Scientist: This site on a lipocalin-like domain-containing protein from Reichenbachiella mixes acidic side chains with strands rich in glycine and valine. How does a nanobody cover such a surface when burying charge is costly?

The target is: MKKLNSKVKYTVLGLIAILVAVSMSSCDDETELEVKLFIEGTWNATSVTGGVSDDDGDGVSGTDEDPDWSITFNDDSYTVDGDAIIEGNGSYTVDGDKITLDPENGSPTSWKVEDINADYMRASYTDEGDDGSATIEIEFDKQ

The starting nanobody, numbered sequentially rather than by an antibody scheme, is: QVQLQESGGGLVQPGGSLRLSCAASGTLKRPNAMGWYRQAPGKERELVASIIGHTFRLYAESVEGRFTISRDNVKNTLYLQMNSLKPEDTAMYYCRDLGKTSWGQGTQVTVSS

The predicted pose of the binder on its target:
């Protein structure tokens, strides 16, 4: 059993190392391709989870499971309909797993695409301050 | 950085209401998280409410259902509507743009009969 466990550990570690290396390289390229492939169109927000914390460990968090807004990407621009957490309208760019939103009235933000396919997207944003942070994660369904 | 000025505090009876205001000057980053903190005498400062963007509101358990945070982006002003006030809500109240500003002078809320 100990020898078999050592063989299993070695094999599992080897497979994990290969999967991590392939995933890291493939994920970056595949994520950008997937974003560019699927991003165009209208996405309805279905869940917004957010948290605010400070360096003292005090914070608040919560989820809105029934947001009522959408974002539409078309070519190099985006528009927002409803009471969105995202400022828009404006332009966007895709670089790797990141979408940068540059609103006509406001400052650019960079959103990490955590998951995207033909029907679903999950994206996140972190705003770091001097002694606190805010995080936001949004799930979308495609219209 | 952004300068913030709190106002609207005062003396109120238990069960009463107050609306705090926080006027901001300068450029705010997006999506910006703003919040209200409070500090009672001899206690640590605590975050009681935060708003991210225009509509995503977060509350500490002790104030949920009684306090409402909101903002007016045209006036560049953050609000805290406080209803059903209790003596334990007595504190100095501060607004912040999430860790990016120094603490201001605050506005005192005192709830006593």
């Amino acid at each position: 059993m100990k020898k078999l466990n050592s063989k299993v550990k070695y094999t599992v570690l080897g497979l994990i190392a290969i999967l991590v290396a392939v995933s890291m390289s493939s994920c970056d390229d595949e994520t950008e391709l997937e974003v560019k492939l699927f991003i165009e169109g209208t996405w309805n927000a279905t869940s917004v989870t957010g948290g605010v914390s400070d360096d003292d460990g005090d914070g608040v968090s919560g989820t809105d499971e029934d947001p009522d807004w959408s974002i539409t990407f078309n070519d190099d621009s985006y528009t927002v309909d409803g009471d969105a957490i995202i400022e828009g309208n404006g332009s966007y760019t895709v670089d790797g797993d990141k979408i940068t939103l540059d609103p006509e009235n406001g400052s650019p933000t960079s959103w990490k695409v955590e998951d995207i396919n033909a029907d679903y997207m999950r994206a996140s944003y972190t705003d770091e301050g001097d002694d606190g942070s805010a995080t936001i994660e949004i799930e979308f369904d495609k219209q | 950085q952004v300068q913030l000025q709190e106002s609207g505090g005062g003396l109120v009876q238990p069960g009463g209401s107050l609306r705090l205001s926080c006027a901001a000057s300068g450029t705010l980053k997006r999506p910006n998280a703003m919040g209200w903190y409070r500090q009672a005498p001899g206690k640590e400062r605590e975050l009681v409410a935060s708003i991210i963007g225009h509509t995503f509101r977060l509350y500490a358990e002790s104030v949920e259902g009684r306090f409402t945070i909101s903002r007016d982006n045209v006036k560049n002003t953050l609000y805290l509507q406080m209803n059903s006030l209790k003596p334990e809500d007595t504190a100095m109240y501060y607004c912040r743009d999430l860790g990016k500003t120094s603490w201001g002078q605050g506005t005192q809320v005192t709830v006593s009969s």

Colleague: Initially, the binder's CDR2 and framework lie against the strands, while its CDR3 forms salt bridges with target Asp127 and Asp131. All structures and outcomes here are computed, not measured.

Scientist: What is the verdict on p.Asn32Arg+p.Tyr59Arg?

Colleague: Neutral, by prediction. Binder position 32, in CDR1, still only grazes target Asp127, and position 59, in CDR2, stays peripheral near target Val60. Neither arginine forms a salt bridge, and the starting design remains the current lead.

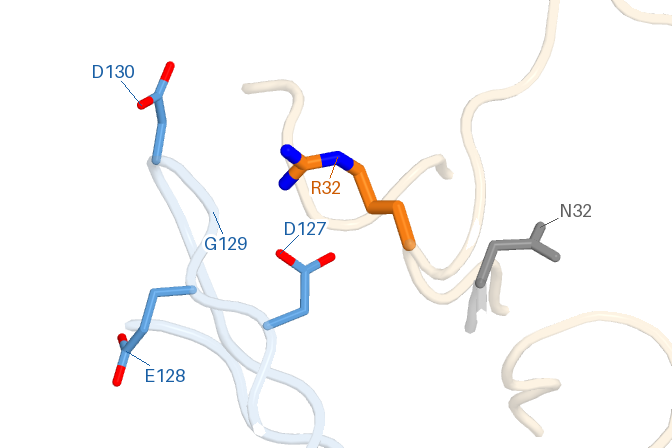
Position of p.Asn32Arg near target Asp127, with the old side chain gray, the new one orange and target residues blue. These views use one predicted model apiece and draw its polar contacts as dashes; the description keeps to bonds found in a majority of the models.

Scientist: Does p.Leu28Phe+p.Leu58Val bind less well than the current lead?

Colleague: No, about as well in the model, so it is not kept. Binder position 28 makes no lasting contact either way. In CDR2, the shorter Val58 holds target Val60 and Ser61 but gives up Gly51 and Gly62, at no evident net cost.

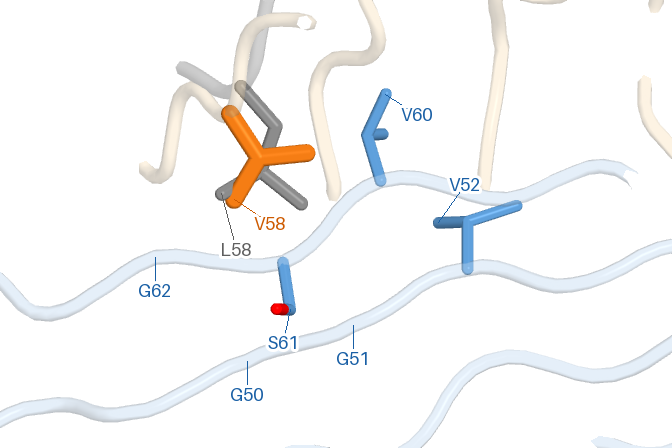
Close-up of p.Leu58Val with target Gly51, Val60, Ser61 and Gly62.

Scientist: Tell me whether p.Ala33Gln+p.Phe56Ala gains or loses affinity.

Colleague: It loses predicted affinity, with no reliable placement on the target. Binder Phe56, in CDR2, covers target Val48, Thr49, Gly50 and Ile85, which alanine probably cannot do. Binder Gln33 might also crowd target Val52 and Ala134, so the blame is unassigned.

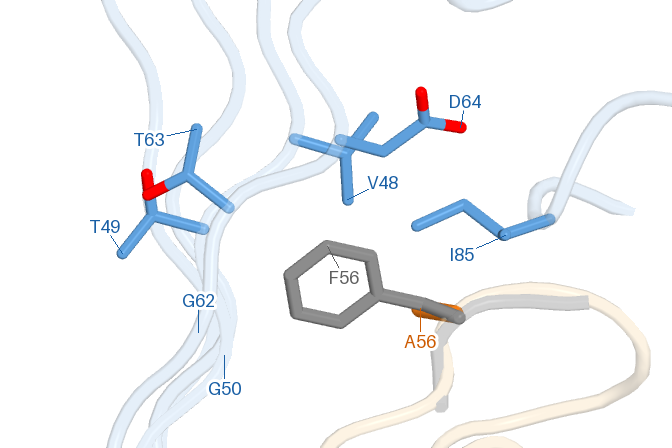
Close-up of p.Phe56Ala with target Val48, Thr49, Gly50 and Ile85.

Scientist: Is p.Arg30Asn+p.Leu98Ile expected to increase affinity?

Colleague: Yes, an increase is expected, and this becomes the current lead. Binder Asn30 touches target Glu87 more lightly than arginine does, and Ile98, in CDR3, keeps target Val52 while releasing Ser133 and Ala134. Binder Tyr37 gains a hydrogen bond to target Asp54, but so it does in both neutral variants. The contacts leave the gain unexplained.

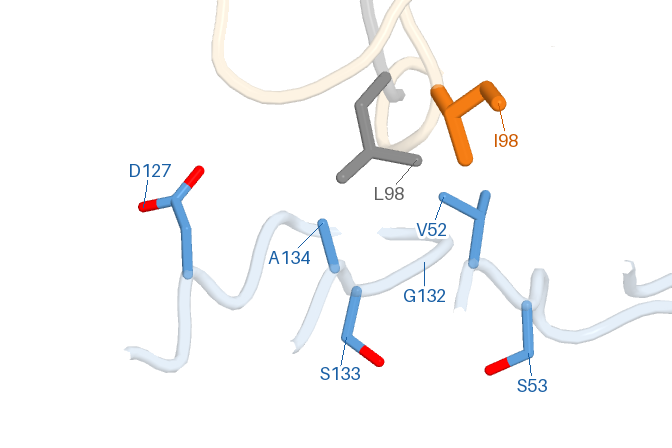
Close-up of p.Leu98Ile with target Val52, Ser133 and Ala134.

Scientist: Your verdict on p.Phe56Asp?

Colleague: Strongly detrimental, as predicted, with no credible bound arrangement. A carboxylate replaces the ring lying against target Val48 and Ile85, presumably a poor fit for a greasy patch on an acidic protein.

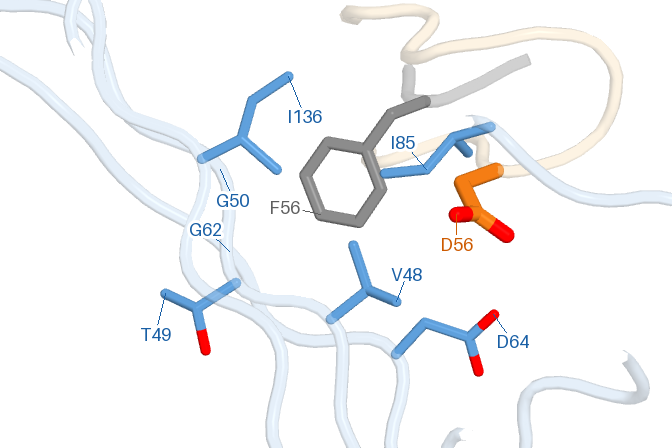
Close-up of p.Phe56Asp with target Val48, Asp64 and Ile85.

Scientist: Does p.Asn32Arg+p.Ile52Phe weaken binding?

Colleague: No, modelled binding is about equal, and the current lead stays. Binder Arg32 now forms a salt bridge with target Asp127, and binder Phe52 adds target Ile85 and Ala134 to its neighbours Val52 and Ile136. However, the Tyr37 hydrogen bond disappears, and binder Glu44 and Asp97 approach target aspartates. Gains and losses may cancel.

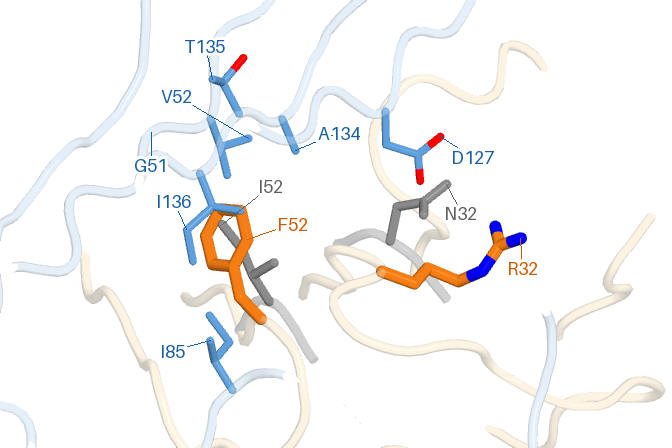
Close-up of p.Asn32Arg+p.Ile52Phe with target Val52, Ile85, Asp127 and Ile136.

Scientist: Does p.Phe56Lys+p.Arg96Asp gain or lose affinity?

Colleague: It loses heavily in the prediction, and no dependable complex emerges. Binder Lys56 brings charge to the nonpolar patch, while Asp96 reverses the CDR3 charge that pairs with target Asp54 and Asp131. Either could be enough.

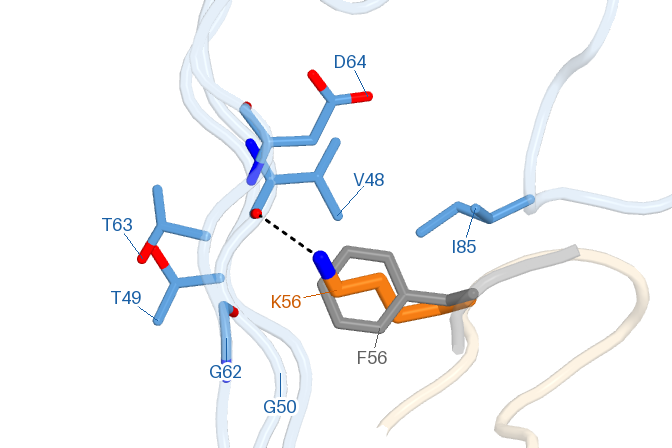
Close-up of p.Phe56Lys with target Val48, Gly50 and Ile85.

Scientist: Should we expect p.Gly99Ser to increase affinity?

Colleague: No, little change is expected, so glycine stays. Binder Gly99, in CDR3, makes backbone hydrogen bonds with target Asp130 and Asp131. Serine only skims that loop, so those bonds appear dispensable.

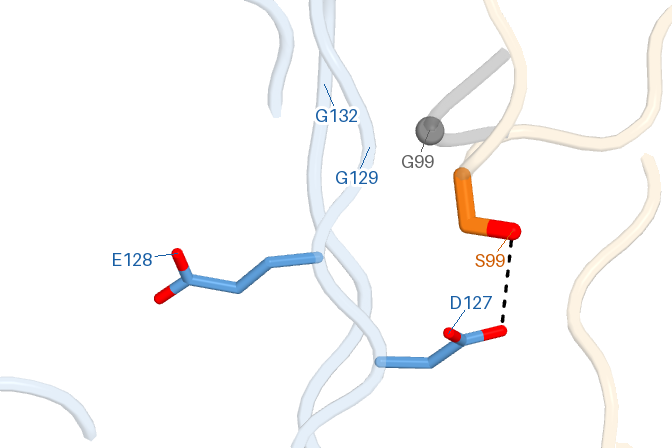
Close-up of p.Gly99Ser near target Asp127, Gly129 and Gly132, with the old binder laid onto the new pose.

Scientist: And the verdict on p.Asn30Pro+p.Tyr59Phe?

Colleague: Predicted neutral, and not carried forward. Binder Pro30 still brushes target Glu87, and Phe59 brushes target Val60. Such marginal contacts probably make the lost amide and hydroxyl unimportant here.

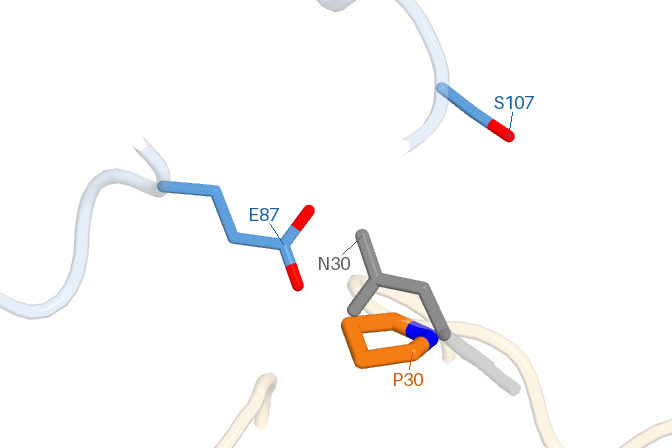
Close-up of p.Asn30Pro with target Glu87 and Ser107.

Scientist: Does p.Phe56Asn bind less well than the current lead?

Colleague: Yes, far less well in the model, which cannot place it with confidence. Asparagine is uncharged, so the trouble beside target Val48 and Ile85 seems to extend beyond charge to the loss of nonpolar surface.

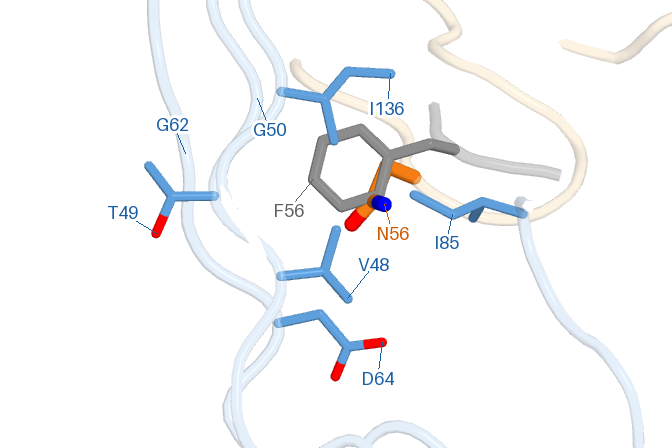
Close-up of p.Phe56Asn with target Val48, Gly50 and Ile85.

Scientist: Tell me whether p.Gly99Leu gains or loses affinity.

Colleague: It gains predicted affinity and becomes the current lead. Binder Leu99 keeps the backbone bond to target Asp130, loses that to Asp131, and rests against Asp127, Gly132 and Ser133. Since serine makes no difference, the benefit probably comes from a larger nonpolar side chain covering this surface.

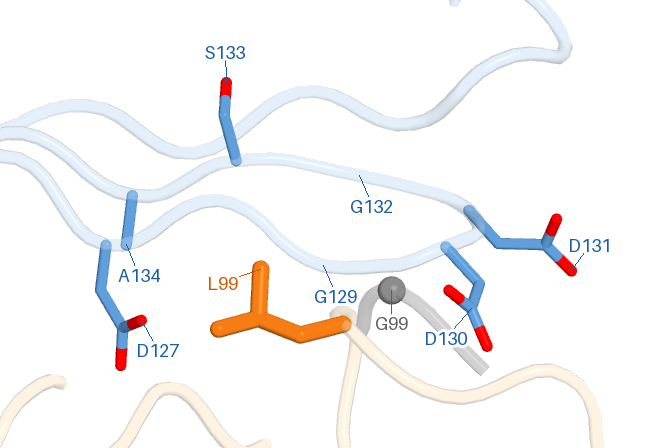
Close-up of p.Gly99Leu with target Asp127, Asp130, Gly132 and Ser133.

Scientist: Is p.Ala33Ser+p.Ser50Gly expected to increase affinity?

Colleague: No, a decrease is expected. Binder Ser33 is as marginal as alanine, but Gly50, in CDR2, loses serine's contact with target Val52. Binder Leu47 also loses its backbone hydrogen bond to target Asp58. That points toward position 50, though neither edit is tested alone.

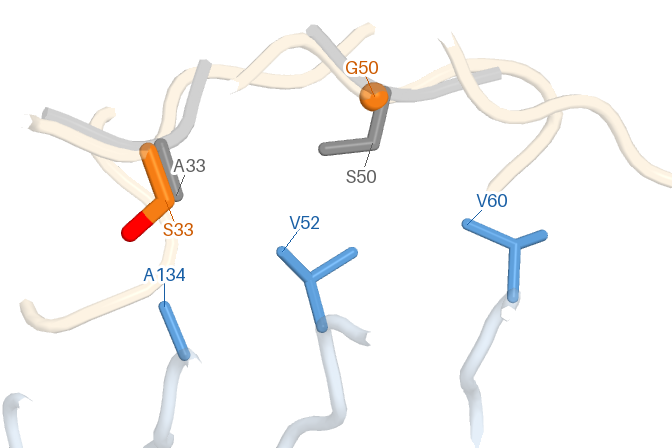
Close-up of p.Ala33Ser+p.Ser50Gly with target Val52, Val60 and Ala134.

Scientist: What is the verdict on p.Ser50Lys+p.Ile52Leu?

Colleague: Severely detrimental, by prediction, with no trustworthy docking. Both binder positions normally press against target Val52. A long, charged lysine may not fit there, and leucine's different branching could also disturb contact with target Ile85 and Ile136.

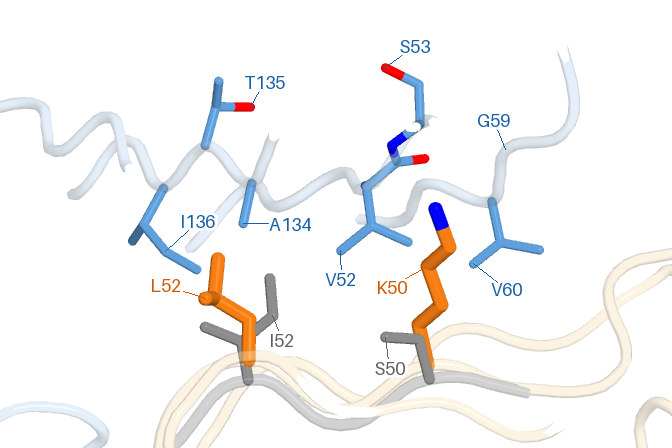
Close-up of p.Ser50Lys+p.Ile52Leu with target Val52, Val60 and Ile136, with the variant laid onto the earlier design's pose.

Scientist: Does p.Phe56Leu bind less well?

Colleague: No, it is predicted to bind better, and becomes the current lead. Binder Leu56 retains target Val48 and Ile85 while leaving Thr49, Gly50 and Ile136. Given the polar replacements, I infer that this spot needs hydrophobic bulk but not a ring. Why leucine does better with less contact is unclear.

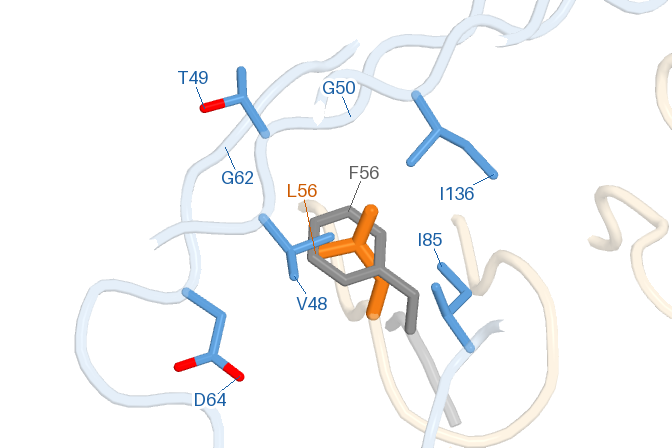
Close-up of p.Phe56Leu with target Val48, Gly50, Ile85 and Ile136.

Scientist: Does p.Pro31Ile+p.Thr101Asn gain or lose affinity?

Colleague: It gains in the model, and both edits enter the current lead. In CDR1, binder Ile31 trades proline's contact with target Thr109 for the more hydrophobic Tyr125 and Ile136. In CDR3, Asn101 adds a hydrogen bond to target Asp131. Binder Arg96 also regains its salt bridge with target Asp54, while binder Ile52 leaves target Ile85. Either edit could account for the gain.

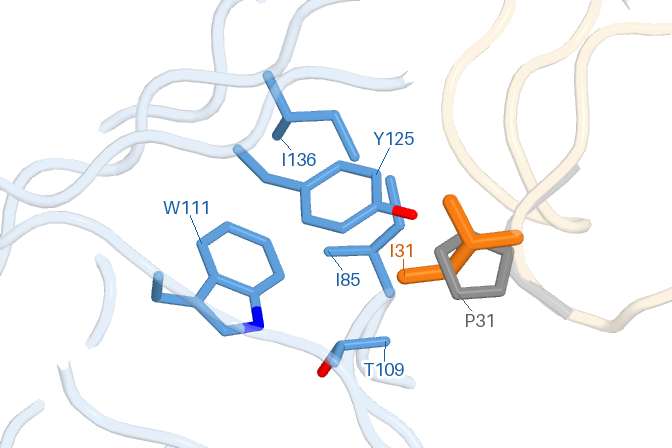
Close-up of p.Pro31Ile with target Thr109, Tyr125 and Ile136.

Scientist: Is p.Leu56Phe+p.Leu58Asn expected to increase affinity?

Colleague: No, a large decrease is expected. Binder Phe56 recovers target Thr49 and Gly50, while Asn58 bonds to the backbone of target Gly62 but uncovers Gly50 and Gly51. Hydrogen bonds from binder Asn30 to target Glu87 and binder His54 to target Asp83 vanish. Phenylalanine already trails leucine at 56, and since valine is tolerated at 58, polarity there may add to the loss.

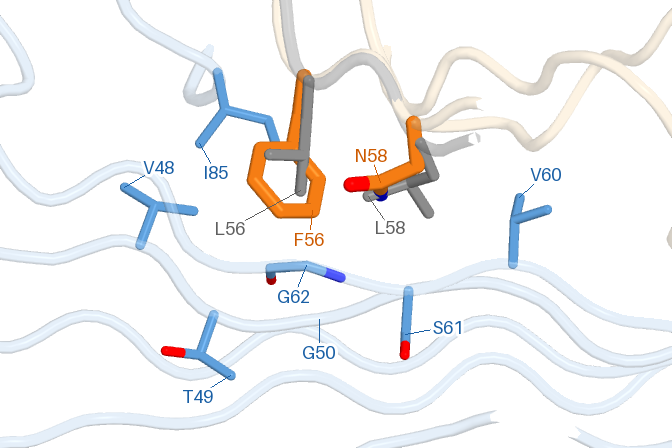
Close-up of p.Leu56Phe+p.Leu58Asn with target Val48, Gly50, Val60, Gly62 and Ile85.

Scientist: Which design comes out best overall?

Colleague: The one carrying p.Arg30Asn+p.Pro31Ile+p.Phe56Leu+p.Leu98Ile+p.Gly99Leu+p.Thr101Asn. It has a confidently modelled interface and is predicted to bind far better than the start.

Its sequence is: QVQLQESGGGLVQPGGSLRLSCAASGTLKNINAMGWYRQAPGKERELVASIIGHTLRLYAESVEGRFTISRDNVKNTLYLQMNSLKPEDTAMYYCRDILKNSWGQGTQVTVSS

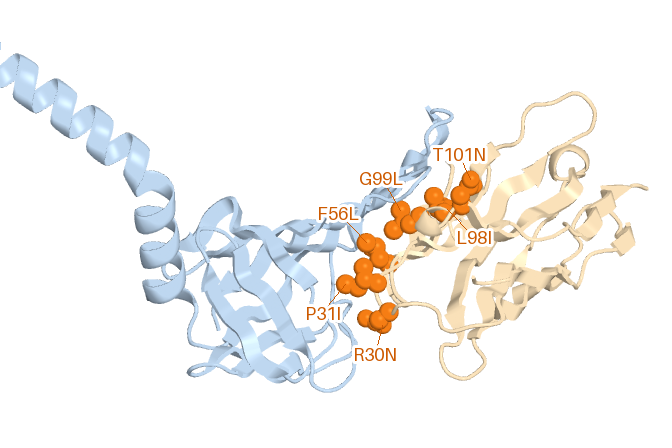
The whole final complex, with the target pale blue, the binder pale orange and side chains differing from the start as orange spheres.

Scientist: So what does this target want from a binder?

Colleague: The predictions favor nonpolar coverage despite its acidity. The clearest preferences are binder Leu56 against target Val48 and Ile85, and binder Leu99 against target Asp127, Gly132 and Ser133. Evidence from paired edits suggests hydrophobic side chains at binder positions 31, 52, 58 and 98, and a small serine at 50 beside target Val52.

Around them, the best model pairs binder Tyr37 and Arg96 with target Asp54, binder Asn101 with target Asp131, and binder Leu47 with target Asp58 through a backbone bond. Above all, the predictions argue against polar or charged residues at binder position 56. More tentatively, they disfavor glycine or lysine at 50, asparagine at 58 and aspartate at 96, and show no benefit from adding peripheral arginines.